The target is a HEPN domain-containing protein from the Vibrio harveyi group, possibly a single domain of it.

Target sequence: MTNSIINERKILEPVNFGLCITAQDYFRAAMSLKQSNIGGKPYYVLLSLSIECYLKSIKTTATYQGSIGVNVSHIRLKSHNLNQLFRAVKEAHPDEANYLEKQYQVKFNTSFIEDIASIAEVFDKQRYPYPKSGNVPSPKFPSNPFKRVKNDNSIEVNITALENIAAFLFQTVQFDGLH

Starting binder sequence: SKLVKRLEKELLEAVEEFIKKQAEENGGKTFEELKKLYLPKERLKKIKRYQEKVVKSFVKAGKGDNNEEEINAFLKYEGKQIFLFAKSQAEISQ

A model of the two together, with the target as the first chain:
């Protein structure tokens, strides 16, 4: 009974606006790079960070304990893997996850689950020049940095899925809920 | 309920207090000018949907309890969240 003596209120917020603003900032910075024709790793990393923040912003919990004030929590993972993050969102907030899947299918005629899986490791593999193996990539210099390029020691980026998911979340996740 | 209506009103008042503080810090626009910029009709529609959800959830979680310290923390936190949303949207529009 000791824990039940402590008065506290927990509420679910539709969207955490601090995370949502941060996600918007990353997306707009990525669009600024694209408009300046600066593609490649920084562009991919900014989009990945925007997606991560948007997914974490969905239905955060605010806890109130008398005079202590408010504590805000969101989904936390030890990794930046976007597929693991979305699966955590599905487990915690299945209605919101289902809405995202359905609306993405309507807009792009493709699977949100498959697309997010294909870009799950962008942050881990694009923010650092070497893979975790430590093998130094052979230099390859694509003529179009927005084109998919294969090489021995780099990660292919599904740019279409990355851009589609980021733009979709930017348009869909609002502070009052999913639109 | 009576508490829900009270908190919806007080939450919007808290947002307006943040706008008033912004006007005092900026010095360039009056409170009424910033209020028009930050709280246009279409944005207020979104804000009212949001506050309905969070106020009802807060009241339900307290089971009718009128803990004023928790109410003040709620108004301050959520008022700040709505204020930041309104400010961010106004800046994007300019």
């Amino acid at each position: 009974m000791t824990n039940s003596i402590i008065n506290e209120r927990k509420i679910l917020e539709p969207v955490n606006f601090g995370l949502c603003i941060t996600a918007q900032d990353y997306f707009r910075a990525a669009m600024s790079l694209k408009q300046s024709n600066i593609g490649g790793k920084p562009y991919y990393v900014l989009l990945s960070l925007s997606i991560e923040c948007y997914l974490k912003s969905i239905k955060t919990t605010a806890t109130y304990q008398g005079s202590i004030g408010v504590n805000v929590s969101h989904i936390r993972l030890k990794s930046h893997n976007l597929n693991q993050l979305f699966r955590a969102v599905k487990e915690a907030h299945p209605d919101e996850a289902n809405y995202l899947e359905k609306q993405y299918q309507v807009k792009f005629n493709t699977s949100f689950i498959e697309d997010i899986a294909s870009i799950a490791e962008v942050f881990d593999k694009q923010r650092y020049p070497y893979p975790k193996s430590g093998n130094v990539p052979s230099p390859k210099f694509p003529s179009n940095p927005f084109k998919r390029v294969k090489n021995d020691n780099s990660i292919e980026v599904n740019i279409t899925a990355l851009e589609n998911i980021a733009a979709f979340l930017f348009q869909t996740v609002q502070f009052d809920g999913l639109h | 309920s009576k508490l829900v209506k009270r908190l919806e009103k007080e939450l919007l008042e808290a947002v307006e207090e943040f706008i008033k503080k912004q006007a005092e810090e900026n010095g360039g626009k009056t409170f009424e000018e910033l209020k028009k910029l930050y709280l246009p009709k279409e944005r207020l529609k979104k804000i009212k949907r949001y506050q309905e959800k969070v106020v009802k959830s807060f009241v339900k979680a307290g089971k009718g309890d009128n803990n004023e310290e928790e109410i003040n923390a709620f108004l301050k936190y959520e008022g700040k969240q709505i204020f930041l949303f309104a400010k961010s949207q106004a800046e994007i529009s300019q």

All structures and changes in binding described here come from computation, not measurement.

## Design 1

Problem: In the starting binder, our first template, E70 forms a salt bridge with target R9, touches Y64 and G66, and hydrogen-bonds to the G66 backbone. What does E70D do?

Solution: It is predicted to be tolerated, and the template stays. D70 keeps the salt bridge, hydrogen bond and Y64 contact, so a shorter acid apparently suffices.

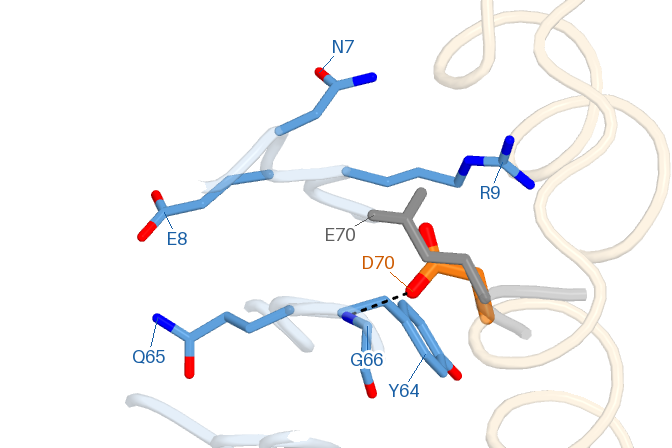
E70D near target R9, Y64 and G66, with the old side chain gray, the new one orange and target residues blue. Only one of the repeated predictions is pictured each time, with dashes for its possible hydrogen bonds; some don't hold up in repeat predictions, and the text doesn't count them.

## Design 2

Problem: Binder F85 rests against target F17 and F175. How does F85Y fare?

Solution: Predicted binding is about the same, and the template is unchanged. Y85 meets both phenylalanines, probably because the aromatic ring is preserved.

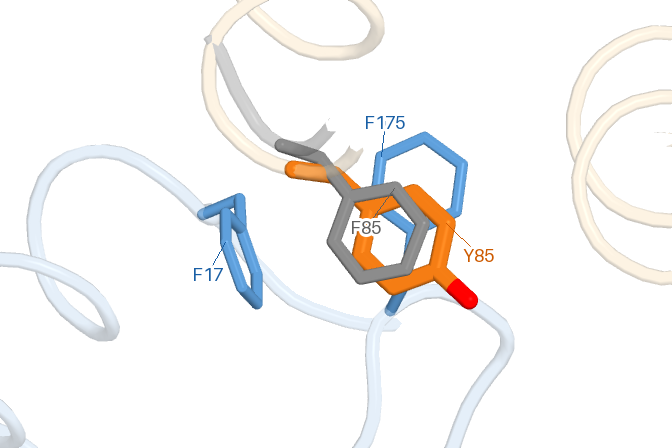
F85Y with target F17 and F175.

## Design 3

Problem: Binder Y50 touches target F175, F85 touches F17 and F175, and Q89 grazes Q24. What follows from Y50Q, F85K and Q89N?

Solution: The combination is predicted to be very damaging and is dropped. No reliable binding arrangement emerges. Replacing two aromatics with polar side chains plausibly deprives the target's hydrophobic patch of its partners, though no mutation is tested alone.

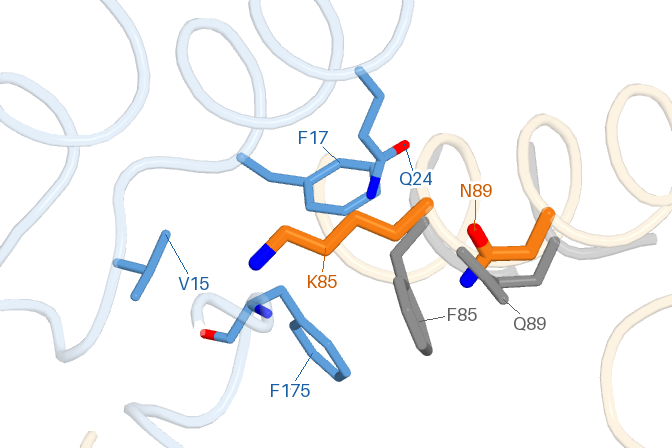
F85K and Q89N drawn on the template's pose, near target F17, Q24 and F175.

## Design 4

Problem: Binder S57 only brushes target I11. What is the effect of S57E?

Solution: The mutation is expected to enhance affinity and enters the template. E57 lies against I11, and binder K46 gains a hydrogen bond to target Q174. Glutamate's longer carbon stem may reach a surface that serine hardly can.

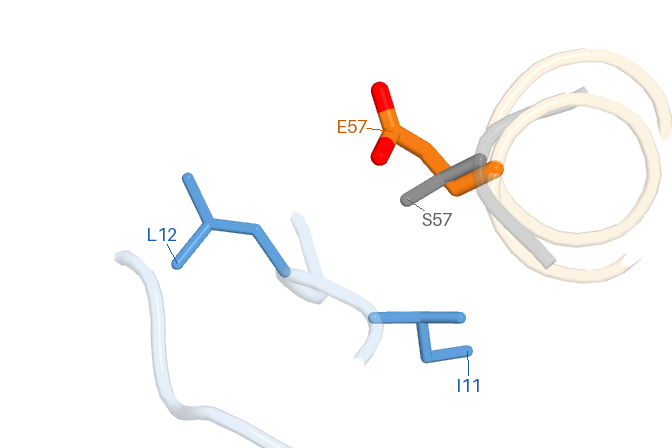
S57E beside target I11 and L12.

## Design 5

Problem: Binder E70 pairs with target R9 and contacts Y64 and G66, A73 touches target Y64 and G69, and E78 sits near the like-charged target E13. How do E70L, A73Q and E78Q perform?

Solution: This design is predicted to bind far better and becomes the template. L70 trades the salt bridge for packing against target N7, E8, R9, Y64 and Q65. Q73 hydrogen-bonds to the target backbone at Q65, G66 and G69, and Q78 to target E13 and Y64. Relieved charge repulsion and new hydrogen bonds may both help, but their shares are unknown.

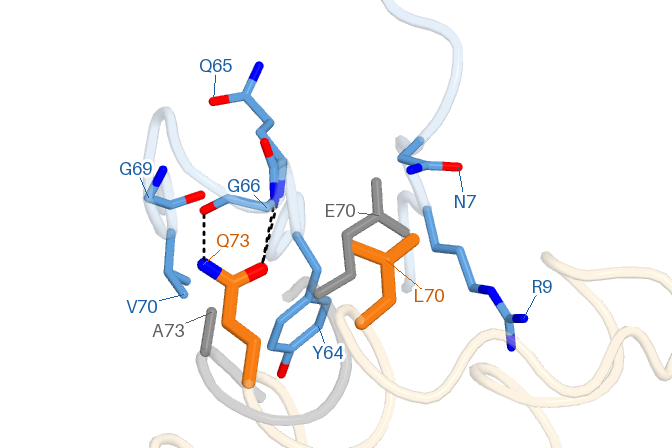
E70L and A73Q among target R9, Y64, Q65, G66 and G69.

## Design 6

Problem: Binder E10 and Q22, in helix 1, make no lasting contact with the target, while L84 skims target I21. What happens with E10L, Q22Y and L84A?

Solution: Predicted binding is stronger, so all three carry forward. L10 and Y22 still lack stable contacts, and A84 just grazes target I21 and Q24. Elsewhere, binder K46 gains contact with target F175 and a salt bridge to D176. The mutated residues' own contacts do not explain the gain.

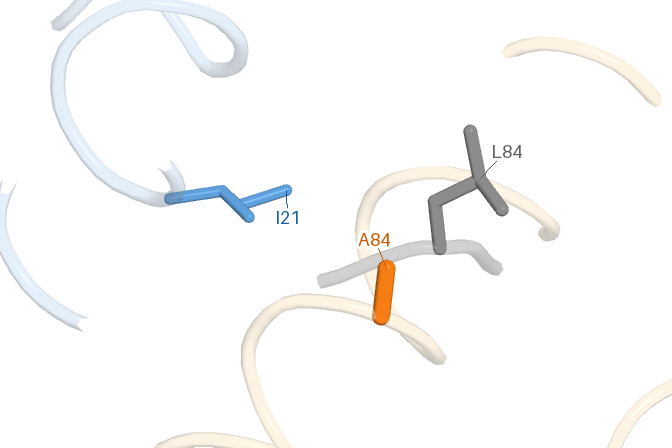
L84A next to target I21.

## Design 7

Problem: Binder R49 forms a salt bridge with target D176. F85 now contacts target F17, C20, Q24, Q174 and F175, while I92 meets Q24, F27, R28 and F170. What do R49V, F85P and I92V do?

Solution: They are expected to reduce affinity sharply and are discarded. The binder cannot be placed with confidence. Proline may disrupt helix 4 while removing a well-connected ring, and the valines give up a charge and some bulk.

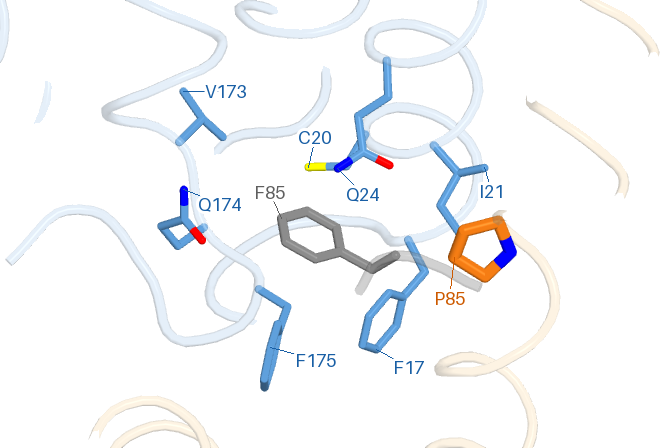
F85P drawn on the template's pose, near target F17, C20, Q24 and F175.

## Design 8

Problem: Binder R49 pairs with target D176, Q73 now only brushes target S67, and I82 touches target F17 and F175. How do R49K, Q73R and I82T compare with the template?

Solution: The design is far inferior by the score, and the template stands. Its placement on the target is uncertain. Since lysine keeps the positive charge, the smaller, polar T82 or bulky R73 seems the likelier cause, but neither is isolated.

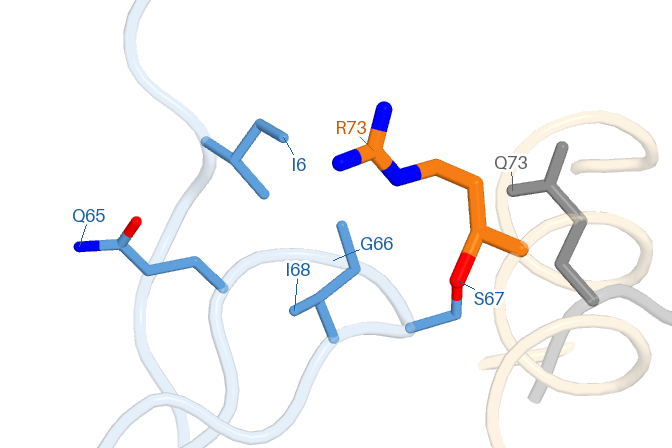
Q73R near target Q65, G66, S67 and I68.

## Design 9

Problem: Binder V54 sits against target E13 and P14, Q81 touches target F17, and E91 forms a salt bridge with target R28. What comes of V54L, Q81R and E91Y?

Solution: Predicted binding is much weaker, and none is kept. There is no dependable model of the complex. Crowding at binder 54, a charge beside target F17 and the lost partner for R28 could each contribute.

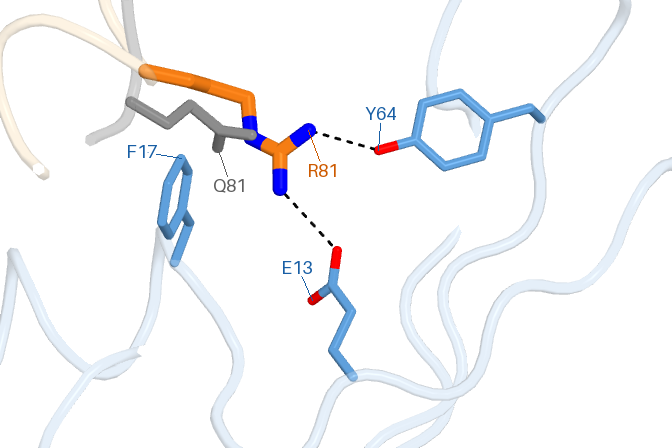
Q81R with target E13, F17 and Y64.

## Design 10

Problem: Binder F58, in helix 3, contacts target R9, I11 and Y64, and its backbone hydrogen-bonds to R9. What does F58I change?

Solution: It is predicted to bind worse and is set aside. I58 keeps the same partners, but binder K46 loses its salt bridge to target D176. A flat ring may fill this site better than a smaller, branched side chain.

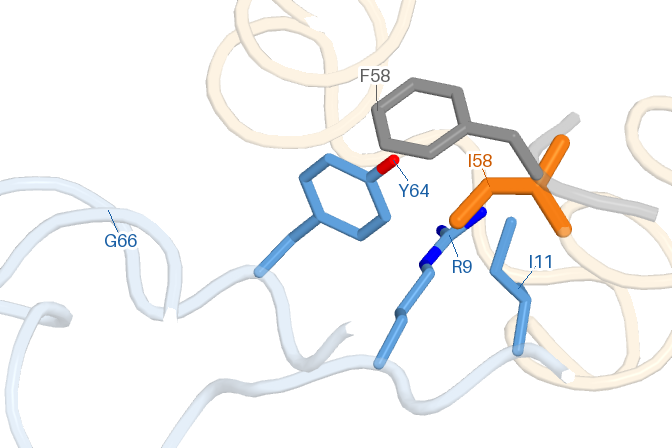
F58I among target R9, I11 and Y64.

## Design 11

Problem: Binder Q81 touches target F17, F85 spans the patch around target F17 and F175, and E91 pairs with target R28. How do Q81W, F85I and E91L fare?

Solution: Together they are predicted to be severely damaging, leaving the template in place. W81 touches F17 and adds target I21. I85 also reaches I21 but loses target Q24 and Q174, while L91 hardly meets R28. Added hydrophobicity apparently cannot replace the lost ring and salt bridge.

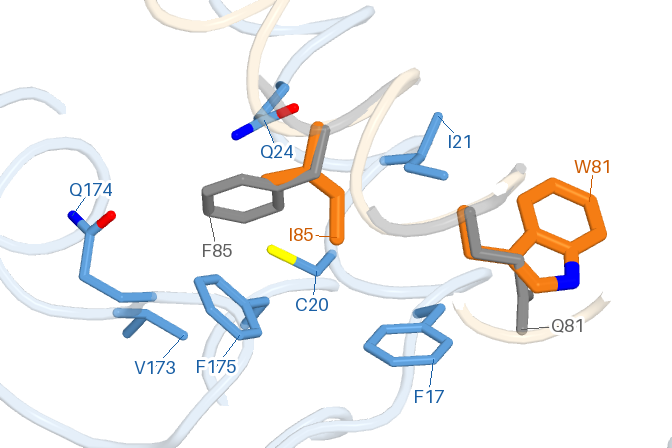
F85I and Q81W near target F17, C20, I21 and F175.

## Design 12

Problem: Binder V54 nestles against target E13 and P14. What is the effect of V54N?

Solution: The mutation is expected to reduce affinity and is not retained. N54 only skims target residues I11 to P14, and binder K53 loses its P14 contact and its hydrogen bond to the target D176 backbone. Compact, nonpolar valine probably fits here better than an amide.

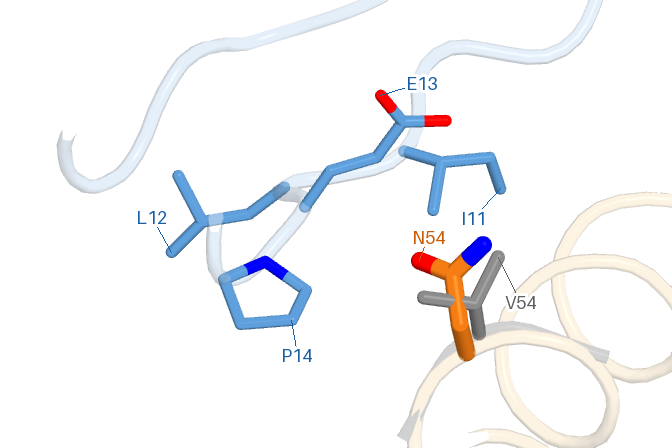
V54N beside target I11, L12, E13 and P14.

## Design 13

Problem: Binder L70 now touches target G66 and S67, Q81 touches F17, and I92 meets Q24, F27, R28 and F170. What follows from L70S, Q81L and I92Y?

Solution: The design is predicted to bind much worse, so the template remains. S70 makes only glancing contact with target R9 and G66, and L81 still touches F17. Y92 keeps F27 and F170 but exchanges Q24 and R28 for target M31. Looser packing at both ends of helix 4 may be responsible.

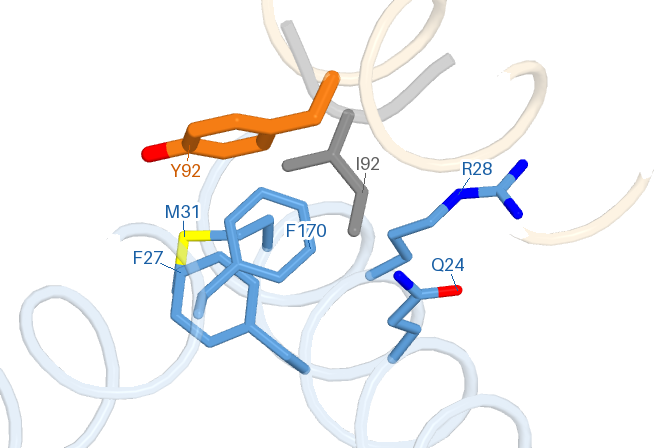
I92Y with target Q24, F27, R28, M31 and F170.

## Design 14

Problem: Binder R43, in helix 3, lies against target F175. What does R43K do?

Solution: It is predicted to be advantageous and joins the template. K43 still touches F175. Binder Y50 and E57 regain contact with target P14 and I11, respectively, and binder Q89 shifts its hydrogen bond from the target F170 backbone to Q174. The slimmer lysine may let the helices settle, though its own contact does not explain the gain.

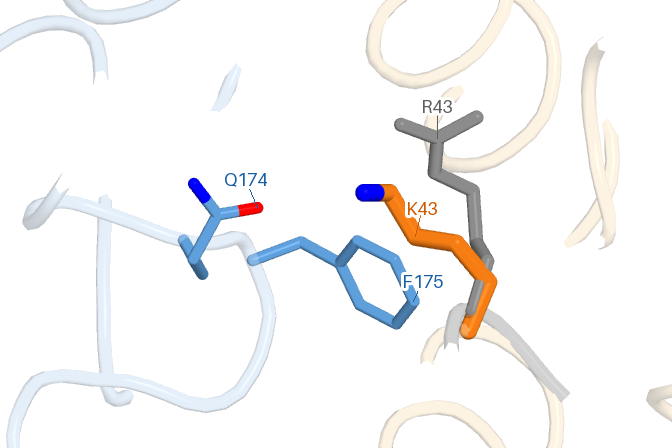
R43K near target Q174 and F175.

## Design 15

Problem: Binder R49 pairs with target D176, F85 contacts the target F17 and F175 patch, and Q89 touches target F170 and hydrogen-bonds to Q174. How do R49Y, F85Y and Q89N perform?

Solution: Predicted binding is far weaker, and they are not adopted. Y49 touches D176 without a salt bridge, and binder K46 loses its bridge too. N89 keeps only F170, while Y85 hydrogen-bonds to Q174. Because F85Y alone is tolerated in the starting binder, the other two mutations are the likelier causes.

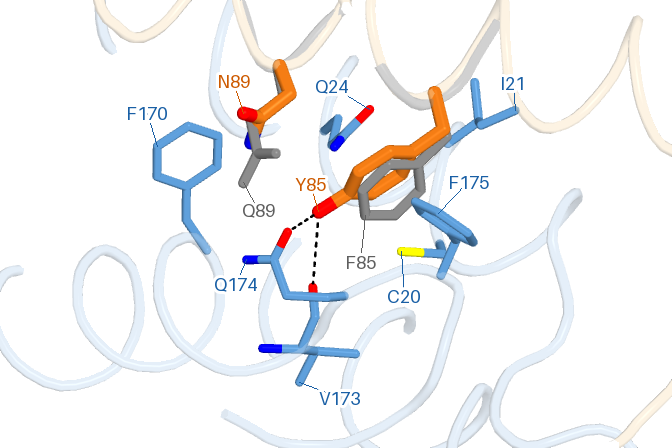
F85Y and Q89N near target Q24, F170, Q174 and F175.

## The final binder

Design 14 is the best overall, carrying E10L, Q22Y, R43K, S57E, E70L, A73Q, E78Q and L84A. It is predicted to bind far better than the starting binder, with a confidently modelled interface.

Final sequence: SKLVKRLEKLLLEAVEEFIKKYAEENGGKTFEELKKLYLPKEKLKKIKRYQEKVVKEFVKAGKGDNNEELINQFLKYQGKQIFAFAKSQAEISQ

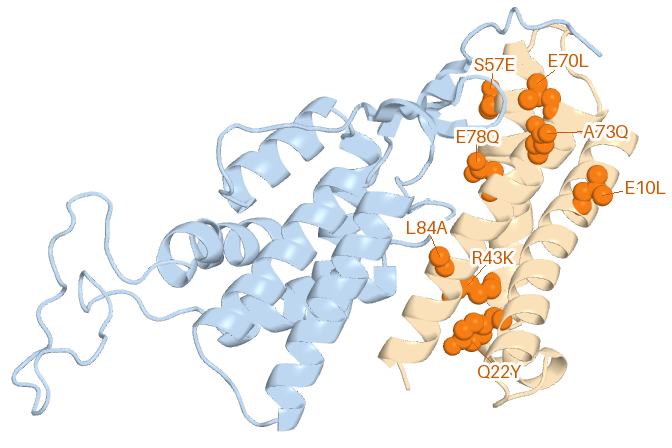
The final complex, with the target pale blue, the binder pale orange and side chains that differ from the start as orange spheres.

## What the target wants

The predictions favor an interface carried by binder helices 3 and 4. Target F17 and F175 call for hydrophobic partners: binder Y50, I82 and an aromatic at 85. Single mutations favor phenylalanine over isoleucine at binder 58, valine over asparagine at 54, glutamate over serine at 57 and lysine over arginine at 43.

Other preferences rest on combined mutations and are less certain. Binder L70, Q73 and Q78 are favored as a set around target Y64, with the neutral Q78 avoiding repulsion from target E13. Binder K46 and R49 complement target D176, E91 complements target R28, and I92 fits against target F27 and F170.

The predictions argue against shrinking F58, making position 54 polar, putting charge or proline at 85, and giving up the salt bridges to target D176 and R28. Every design that replaces binder Q81 or Q89 also scores far worse, though always alongside other mutations.